# Side-chain swaps in a nanobody against a universal stress protein

The target was a universal stress protein from a Nitrospirota bacterium.

Target sequence: MKVLCCVDETKGSLKVVDILGKIFKDHPPEKLYLLYVEKIEGPSVMDDLLLSESEMKTLKESLEGTEHKEVLDRKANKVIAFFQDKFKEKGLSETEPVIKMGHPAEEILRASEELSVDLIVMGSRGSRTHGLFIGSVSREVVNQAKVSVLVAR

Starting nanobody, numbered sequentially along the chain: DVQLVESGGGSVQAGGSLRLSCAASGRTSSIAAMAWFRQAPGKEREFVVAIKWNDGSASYADSVKGRFTISVDNAKDTVYLQMNSLKPEDTAVYYCAALALNEELGVLYLYWGLGTQVTVSS

The predicted pose of the binder on its target:
């Protein structure tokens, strides 16, 4: 089984480590990819950042070799390394980092296809008291994925 | 936040020139790159040129190479697009865009201007 594990800086990502440690305790996956998405977003709370594939590609290329890209890459590598250590504590020491840039849901779905994964795993960004139990990225991935999706709570 | 205001659009005959400006305001120190896109009626928006804010290096679409030149004035937080040897195919609304980094959140925000019309008659 090939697993795409989506991680970020939120507490939901720690819950992913806990559940995967239980599921794969005695039977590690064939591949465990750790995906971090360096985000490009619109400035409003509404999700109105809609770009064509060519527009997104051009914007990503405009960042190559910049100090700004270096800042993002350092953050991504720090988060990835932290979760690699957490997975090692659970006996899952064979993890492969994947860093993408763009809109998180789109990049998760694209990576799942490019890597031919069997399972996407991600955390929930639900409210602590009331409101949504699943964040907008998780909801979009669940609605559009062509493979099984596990949302850790 | 970053606000972008385009200017310099208008009508010109084929072979003519126009100079577009895009003035940035707000948190302009966070800008990593700026770009021009264009959209002709009934077509998808397409890339024209991008420029890195720090070093001024630019990347052009093949359709405008050698005819268009982008430059930046850091003192005025403004980018310019010099458009020479204009063709009817260059007729479009031209949009300025900026990518700005929020280092605290680790997120790139994309801002758009409202666009300026360029019309090239044969």
């Amino acid at each position: 089984m090939k697993v795409l594990c989506c991680v970020d800086e939120t507490k939901g990502s720690l819950k992913v480590v806990d559940i995967l440690g239980k599921i794969f305790k005695d039977h590690p996956p064939e591949k465990l990819y750790l995906l971090y998405v360096e985000k490009i977003e619109g400035p409003s709370v509404m999700d109105d950042l809609l770009l064509s594939e060519s527009e997104m590609k051009t914007l990503k290329e405009s960042l190559e070799g910049t100090e700004h890209k270096e800042v993002l890459d350092r953050k991504a590598n720090k988060v990835i390394a932290f979760f690699q250590d957490k997975f090692k504590e659970k006996g899952l020491s064979e993890t492969e980092p994947v860093i993408k840039m763009g809109h998180p849901a789109e990049e998760i779905l694209r990576a799942s296809e490019e890597l031919s994964v069997d399972l996407i795993v991600m955390g929930s960004r639900g409210s602590r008291t009331h409101g949504l139990f699943i964040g907008s990225v998780s909801r979009e991935v669940v609605n559009q994925a062509k493979v099984s999706v596990l949302v850790a709570r | 936040d970053v606000q972008l205001v385009e200017s310099g659009g208008g009508s010109v005959q084929a072979g003519g020139s126009l100079r577009l400006s895009c003035a940035a305001s707000g948190r302009t120190s966070s800008i990593a790159a700026m770009a021009w896109f264009r959209q002709a009626p009934g077509k998808e928006r397409e890339f024209v040129v991008a420029i890195k804010w720090n070093d001024g290096s630019a990347s052009y679409a093949d359709s405008v190479k050698g005819r268009f030149t982008i430059s930046v004035d850091n003192a005025k937080d403004t980018v310019y697009l010099q458009m020479n040897s204009l063709k009817p195919e260059d007729t479009a609304v031209y949009y300025c865009a900026a990518l700005a980094l929020n280092e605290e959140l680790g997120v790139l925000y994309l801002y758009w201007g409202l666009g300026t019309q360029v019309t090239v008659s044969s």

All structures and binding effects were predicted by computer, and none was measured.

## 1. L110D

The binder was changed by L110D. Its Leu110, in CDR3, had lain against the target's Leu51 and Leu59 and shared a backbone hydrogen bond with Glu41. What followed for predicted binding was severe impairment. No reliable complex emerged, probably because a carboxylate was costly to bury among leucines. The starting design remained the parent sequence.

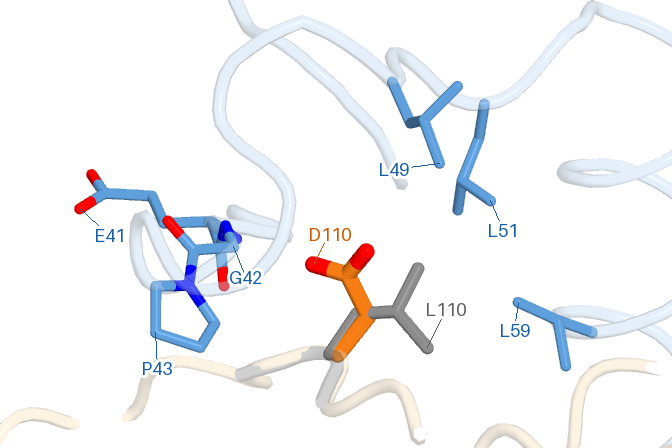
L110D near target Glu41, Leu51 and Leu59, with the old side chain gray, the new one orange and target residues blue. Dashes in these pictures mark polar contacts in a single prediction; the text follows the consensus of the predictions, so the two can differ.

## 2. G106Y+V107I

In CDR3, Gly106 had grazed the target's Leu72 and Lys75, while Val107 rested on Lys39 and Glu41. The G106Y+V107I mutant's predicted engagement with the target intensified, and it became the parent sequence. Tyr106 covered Val71, Leu72 and Lys75, and Ile107 kept valine's partners. The binder's Trp112 also reached target Leu51, although its Leu105 lost a backbone hydrogen bond to Lys75. Added nonpolar contact plausibly helped, but neither swap was isolated.

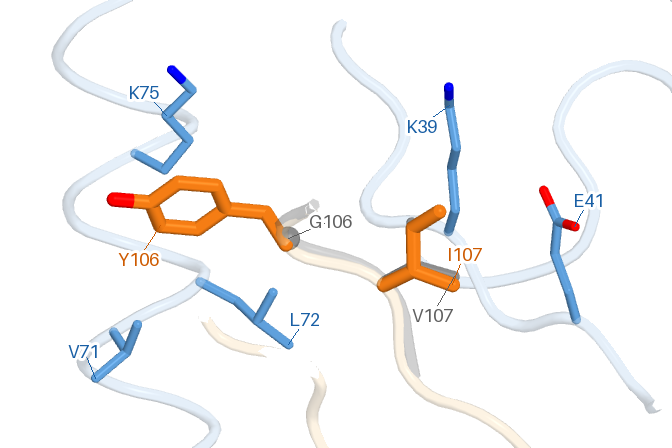
G106Y+V107I with target Lys39, Glu41, Val71, Leu72 and Lys75.

## 3. Y106S+L108D

Y106S replaced the new ring, and L108D replaced a leucine that touched the target's Ile40, Leu63, Leu72 and Met101 while pairing its backbone with Lys39 and Glu41. The predicted effect was much weaker binding, so both swaps were dropped. The binder could not be placed with confidence. Charge in a hydrophobic site was a likely cause, possibly compounded by losing the ring.

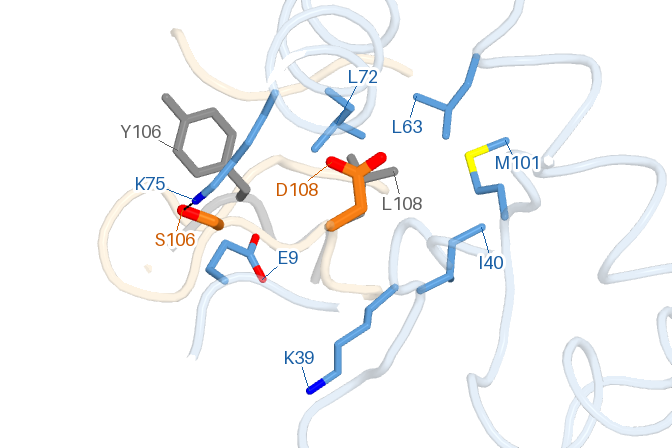
Y106S+L108D among target Ile40, Leu63, Leu72, Lys75 and Met101.

## 4. A32P+A35R

In CDR1, Ala32 had touched the target's His68, and Ala35 had only brushed Leu59. With A32P+A35R made, binding was expected to be poorer, and the parent sequence stayed. Pro32 added Leu63 and Thr66, and Arg35 met Leu59 and hydrogen-bonded to Ser62. Elsewhere, the binder's Ser29 gained a backbone hydrogen bond to His68, but its Phe37 left Leu59. The mostly richer contacts did not explain the result.

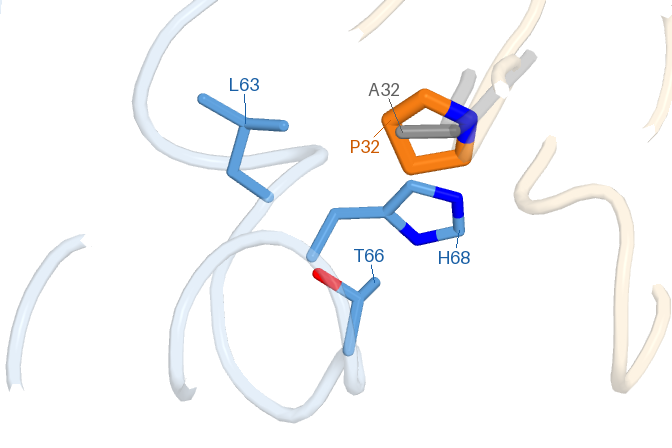
A32P beside target Leu63, Thr66 and His68.

## 5. A33V+Y106G

The binder was changed by A33V+Y106G. Ala33, in CDR1, had touched the target's Ser62, and Tyr106 had covered Val71, Leu72 and Lys75. Predicted binding showed essentially no net change, and neither swap was kept. Val33 added Leu63, whereas Gly106 made only glancing contacts. The binder's Leu105 regained its bond to Lys75, and its Lys52 slipped off Ser62. Gains and losses may have cancelled.

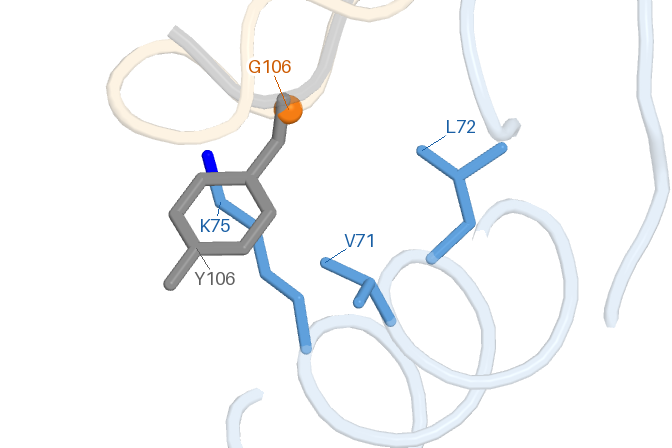
Y106G facing target Val71, Leu72 and Lys75.

## 6. A32G+Y106R

A32G removed the methyl group beside the target's His68, and Y106R replaced the ring over Val71, Leu72 and Lys75. This mutant's modelled engagement faded sharply, and it was discarded. Gly32 scarcely reached the target, and Arg106 missed Leu72. The binder's Leu110 also left Leu59, though its Ser30, Phe37 and Arg45 gained contacts. Positive charge near target Lys75 or a looser CDR1 could have been responsible.

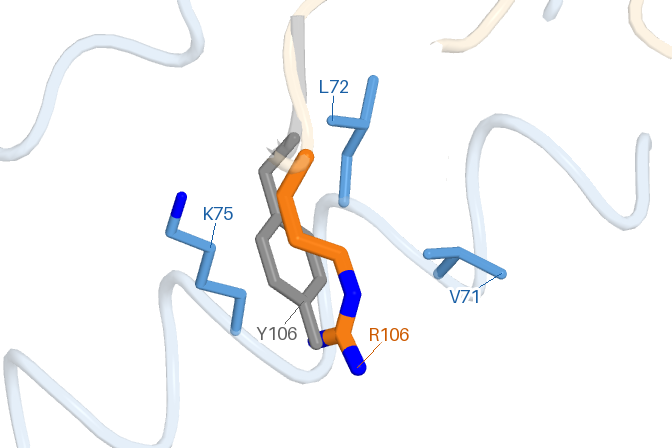
Y106R against target Val71, Leu72 and Lys75.

## 7. A32Y

A32Y alone enlarged the CDR1 alanine that lay against the target's His68. Its predicted effect was far weaker binding, and the parent sequence was retained. No dependable pose was found, suggesting that the space beside the target's helical residues was too tight for an aromatic ring.

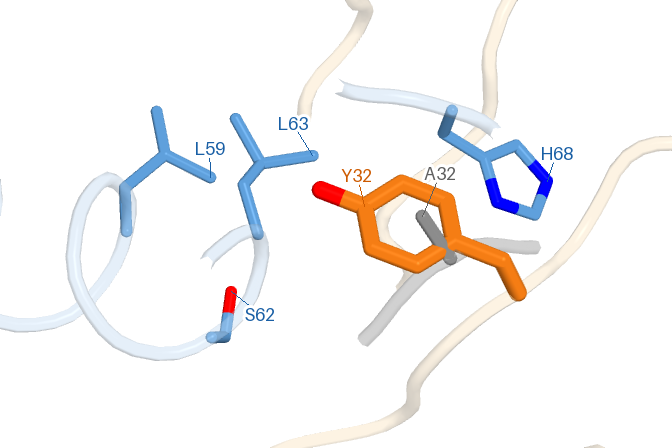
A32Y near target Leu59, Ser62, Leu63 and His68.

## 8. L108V+L110I

Leu108 had contacted the target's Ile40, Leu63, Leu72 and Met101, and Leu110 had contacted Leu49, Leu51 and Leu59. With L108V+L110I made, binding was expected to be better, and this became the parent sequence. Val108 kept only Ile40 and Leu63, while Ile110 shifted onto Ile40. Their backbone hydrogen bonds to the target's strand at Lys39 and Glu41 persisted. Beta-branched residues favor an extended backbone, so the pair may have steadied this pairing despite touching fewer residues.

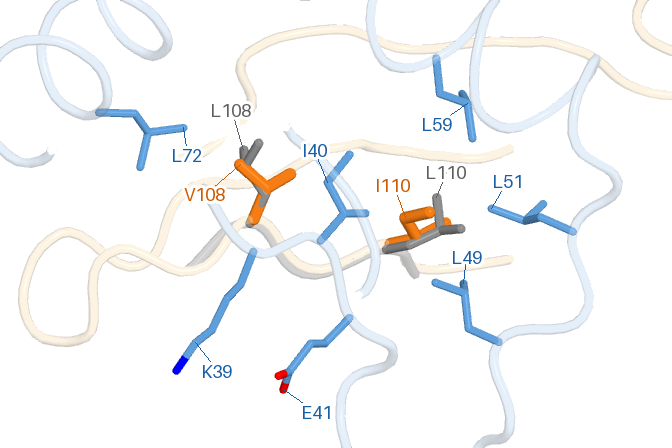
L108V+L110I with target Lys39, Ile40, Glu41, Leu51, Leu59 and Leu72.

## 9. N54S+L101F

The binder was changed by N54S+L101F. Asn54, in CDR2, had skimmed the target's Glu67 and His68, while Leu101, in CDR3, sat on His68, Val71 and Leu72. Predicted binding was impaired, and both swaps were dropped. Ser54 had no lasting contact, and Phe101 gained no new partner. Either the lost CDR2 contact or a poorer fit of the ring could have mattered.

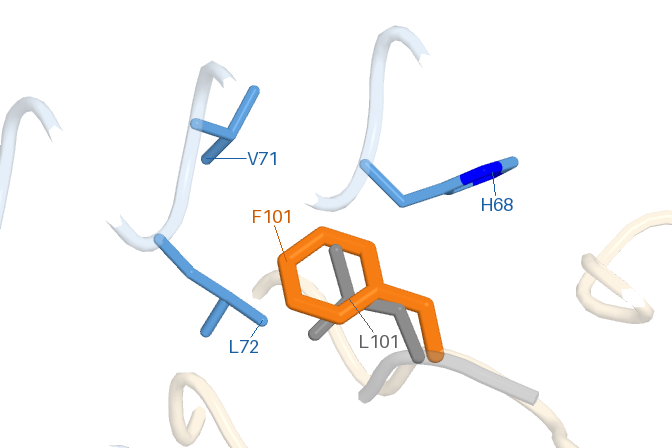
L101F against target His68, Val71 and Leu72.

## 10. V108L

V108L restored leucine where valine touched the target's Ile40 and Leu63. The mutant's predicted engagement faded, so Val108 stayed. Leucine recovered Leu72 and Met101 and kept the backbone bonds, so lost contacts could not account for the decline. Valine may have suited the extended backbone better in this parent sequence.

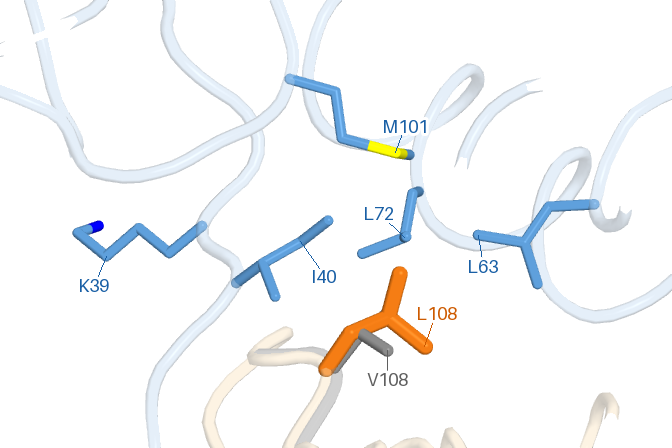
V108L among target Lys39, Ile40, Leu63, Leu72 and Met101.

## 11. A33V

A33V, now on its own, enlarged the alanine beside the target's Ser62. The predicted effect was stronger binding, and the mutant became the parent sequence. Val33 kept Ser62 and reached Leu63, probably filling a small hydrophobic gap. In hindsight, this gain may have offset the loss of Tyr106 in mutant 5.

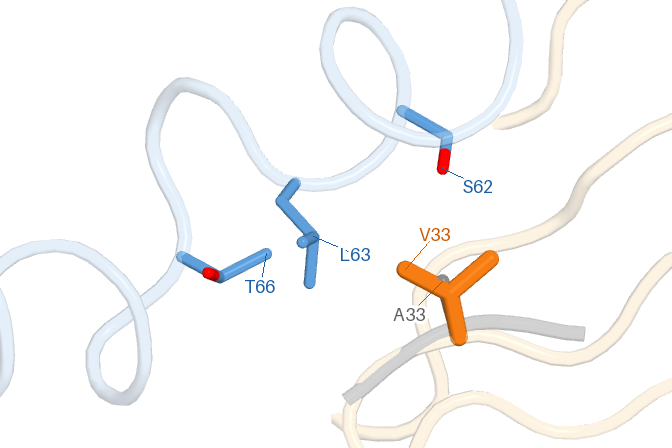
A33V beside target Ser62, Leu63 and Thr66.

## 12. V108L

V108L was tried again, now alongside Val33, with Val108 still touching the target's Ile40 and Leu63. Binding was expected to be comparable, and valine was retained. Leucine again added Leu72 and Met101 without benefit. Valine's earlier advantage thus seemed modest or dependent on context, perhaps because Val33 also touched Leu63.

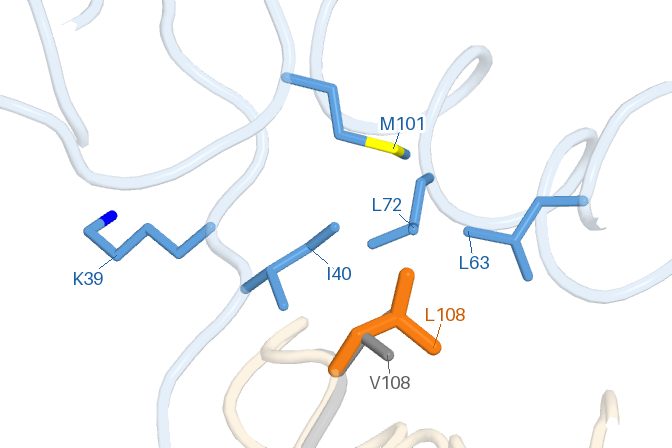
V108L with target Lys39, Ile40, Leu63, Leu72 and Met101.

## 13. Y106N

The binder was changed by Y106N, replacing the ring over the target's Val71, Leu72 and Lys75. What followed for predicted binding was impairment, and tyrosine stayed. Asn106 kept Lys75 and hydrogen-bonded to target Tyr36, but lost Val71 and Leu72. The polar bond apparently could not repay the missing hydrophobic cover.

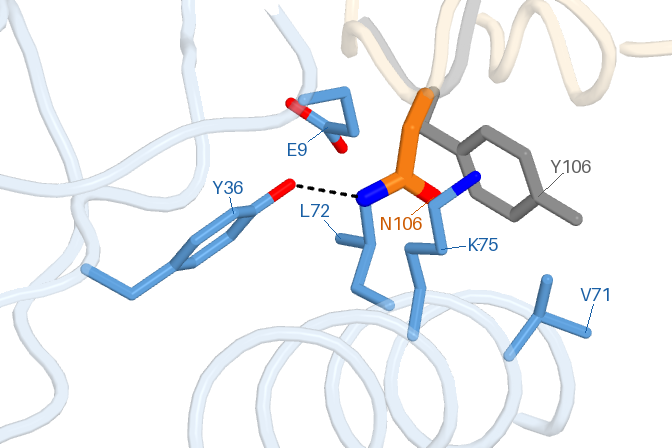
Y106N near target Tyr36, Val71, Leu72 and Lys75.

## 14. I107E+I110L

Ile107 had lain across the target's Lys39 and Glu41, and Ile110 had touched Ile40 and Leu51. The I107E+I110L mutant's modelled engagement faded greatly, and it was set aside. Glu107 formed a salt bridge with Lys39 but sat close to the like charge of Glu41. Leu110 traded Ile40 for Leu59, and the binder's Tyr106 lost Leu72. Earlier parent sequences had tolerated Leu110, making repulsion the likelier culprit, though the swaps were not separated.

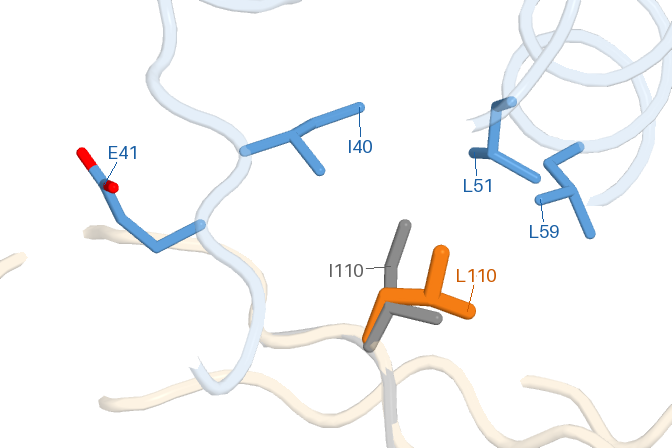
I110L among target Ile40, Glu41, Leu51 and Leu59.

## 15. L99V+Y111N

In CDR3, Leu99 had bridged the target's Leu59 and Leu63, and Tyr111 had rested on Pro43. The predicted effect of L99V+Y111N was weaker binding, so neither was kept. Val99 reached only Leu63, and Asn111 held no stable contact. The binder's Val33 and Tyr106 lost Leu63 and Leu72 respectively, and its Ile110 moved from Leu51 to Leu59. Shrinking both side chains probably loosened the surrounding packing.

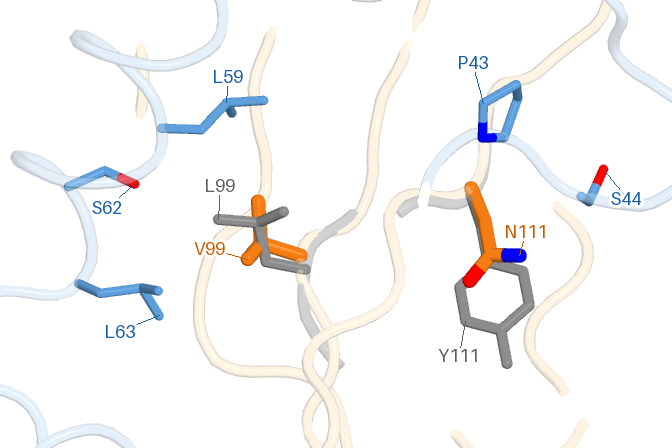
L99V+Y111N near target Pro43, Leu59 and Leu63.

## 16. V33Y+Y109F

Val33 had touched the target's Ser62 and Leu63, while Tyr109, in CDR3, lay along Glu41, Gly42 and Pro43. With V33Y+Y109F made, binding was expected to be far poorer, and the parent sequence stood. No credible complex was obtained. Crowding at position 33 seemed likelier than harm from removing a hydroxyl at 109, but neither was tested alone.

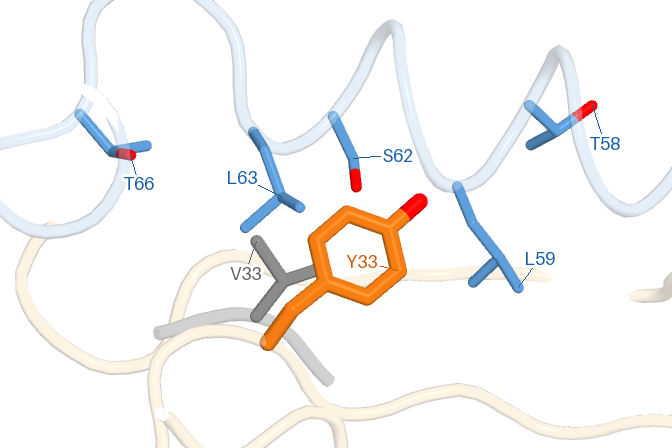
V33Y facing target Leu59, Ser62, Leu63 and Thr66.

## What the predictions favored

The best design was mutant 11, which carried A33V+G106Y+V107I+L108V+L110I. It had a confidently modelled interface and was predicted to bind far better than the starting nanobody.

Final sequence: DVQLVESGGGSVQAGGSLRLSCAASGRTSSIAVMAWFRQAPGKEREFVVAIKWNDGSASYADSVKGRFTISVDNAKDTVYLQMNSLKPEDTAVYYCAALALNEELYIVYIYWGLGTQVTVSS

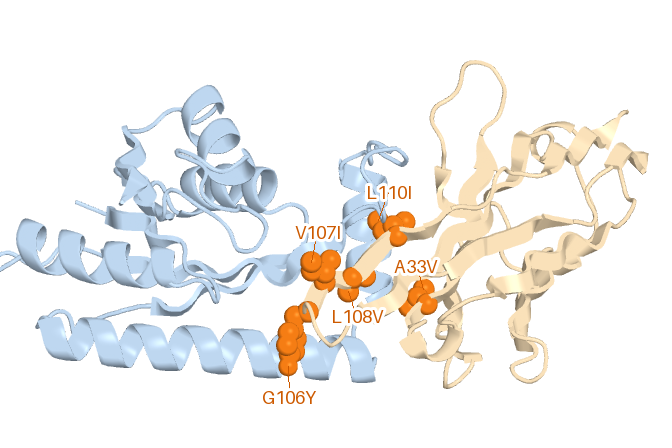
The final complex, with the target pale blue, the binder pale orange and side chains that differ from the start as orange spheres.

The predictions favored a CDR3 that paired its backbone, at positions 108 and 110, with the target's strand at Lys39 and Glu41. Uncharged, beta-branched residues suited this stretch: isoleucine at 107 and 110 and valine at 108, where leucine was at best equal. Tyrosine at 106 was preferred over the target's Val71, Leu72 and Lys75. The binder's Leu99 and Leu101 covered helical hydrophobic residues, and its Tyr109 and Tyr111 lay on Pro43.

CDR1 fared best with small nonpolar side chains: alanine at 32 against the target's His68, and valine at 33 against Ser62 and Leu63. The binder's Phe37, Phe47 and Lys52, and the salt bridge from its Arg45 to target Glu55, completed the interface but were never varied.

The predictions argued against acidic residues at 107, 108 or 110, aromatic bulk at 32 or 33, small polar residues at 106, and shrinking 99 and 111 together, although several of these lessons rested on paired swaps. Close nonpolar fit was favored over new hydrogen bonds or salt bridges gained at its expense.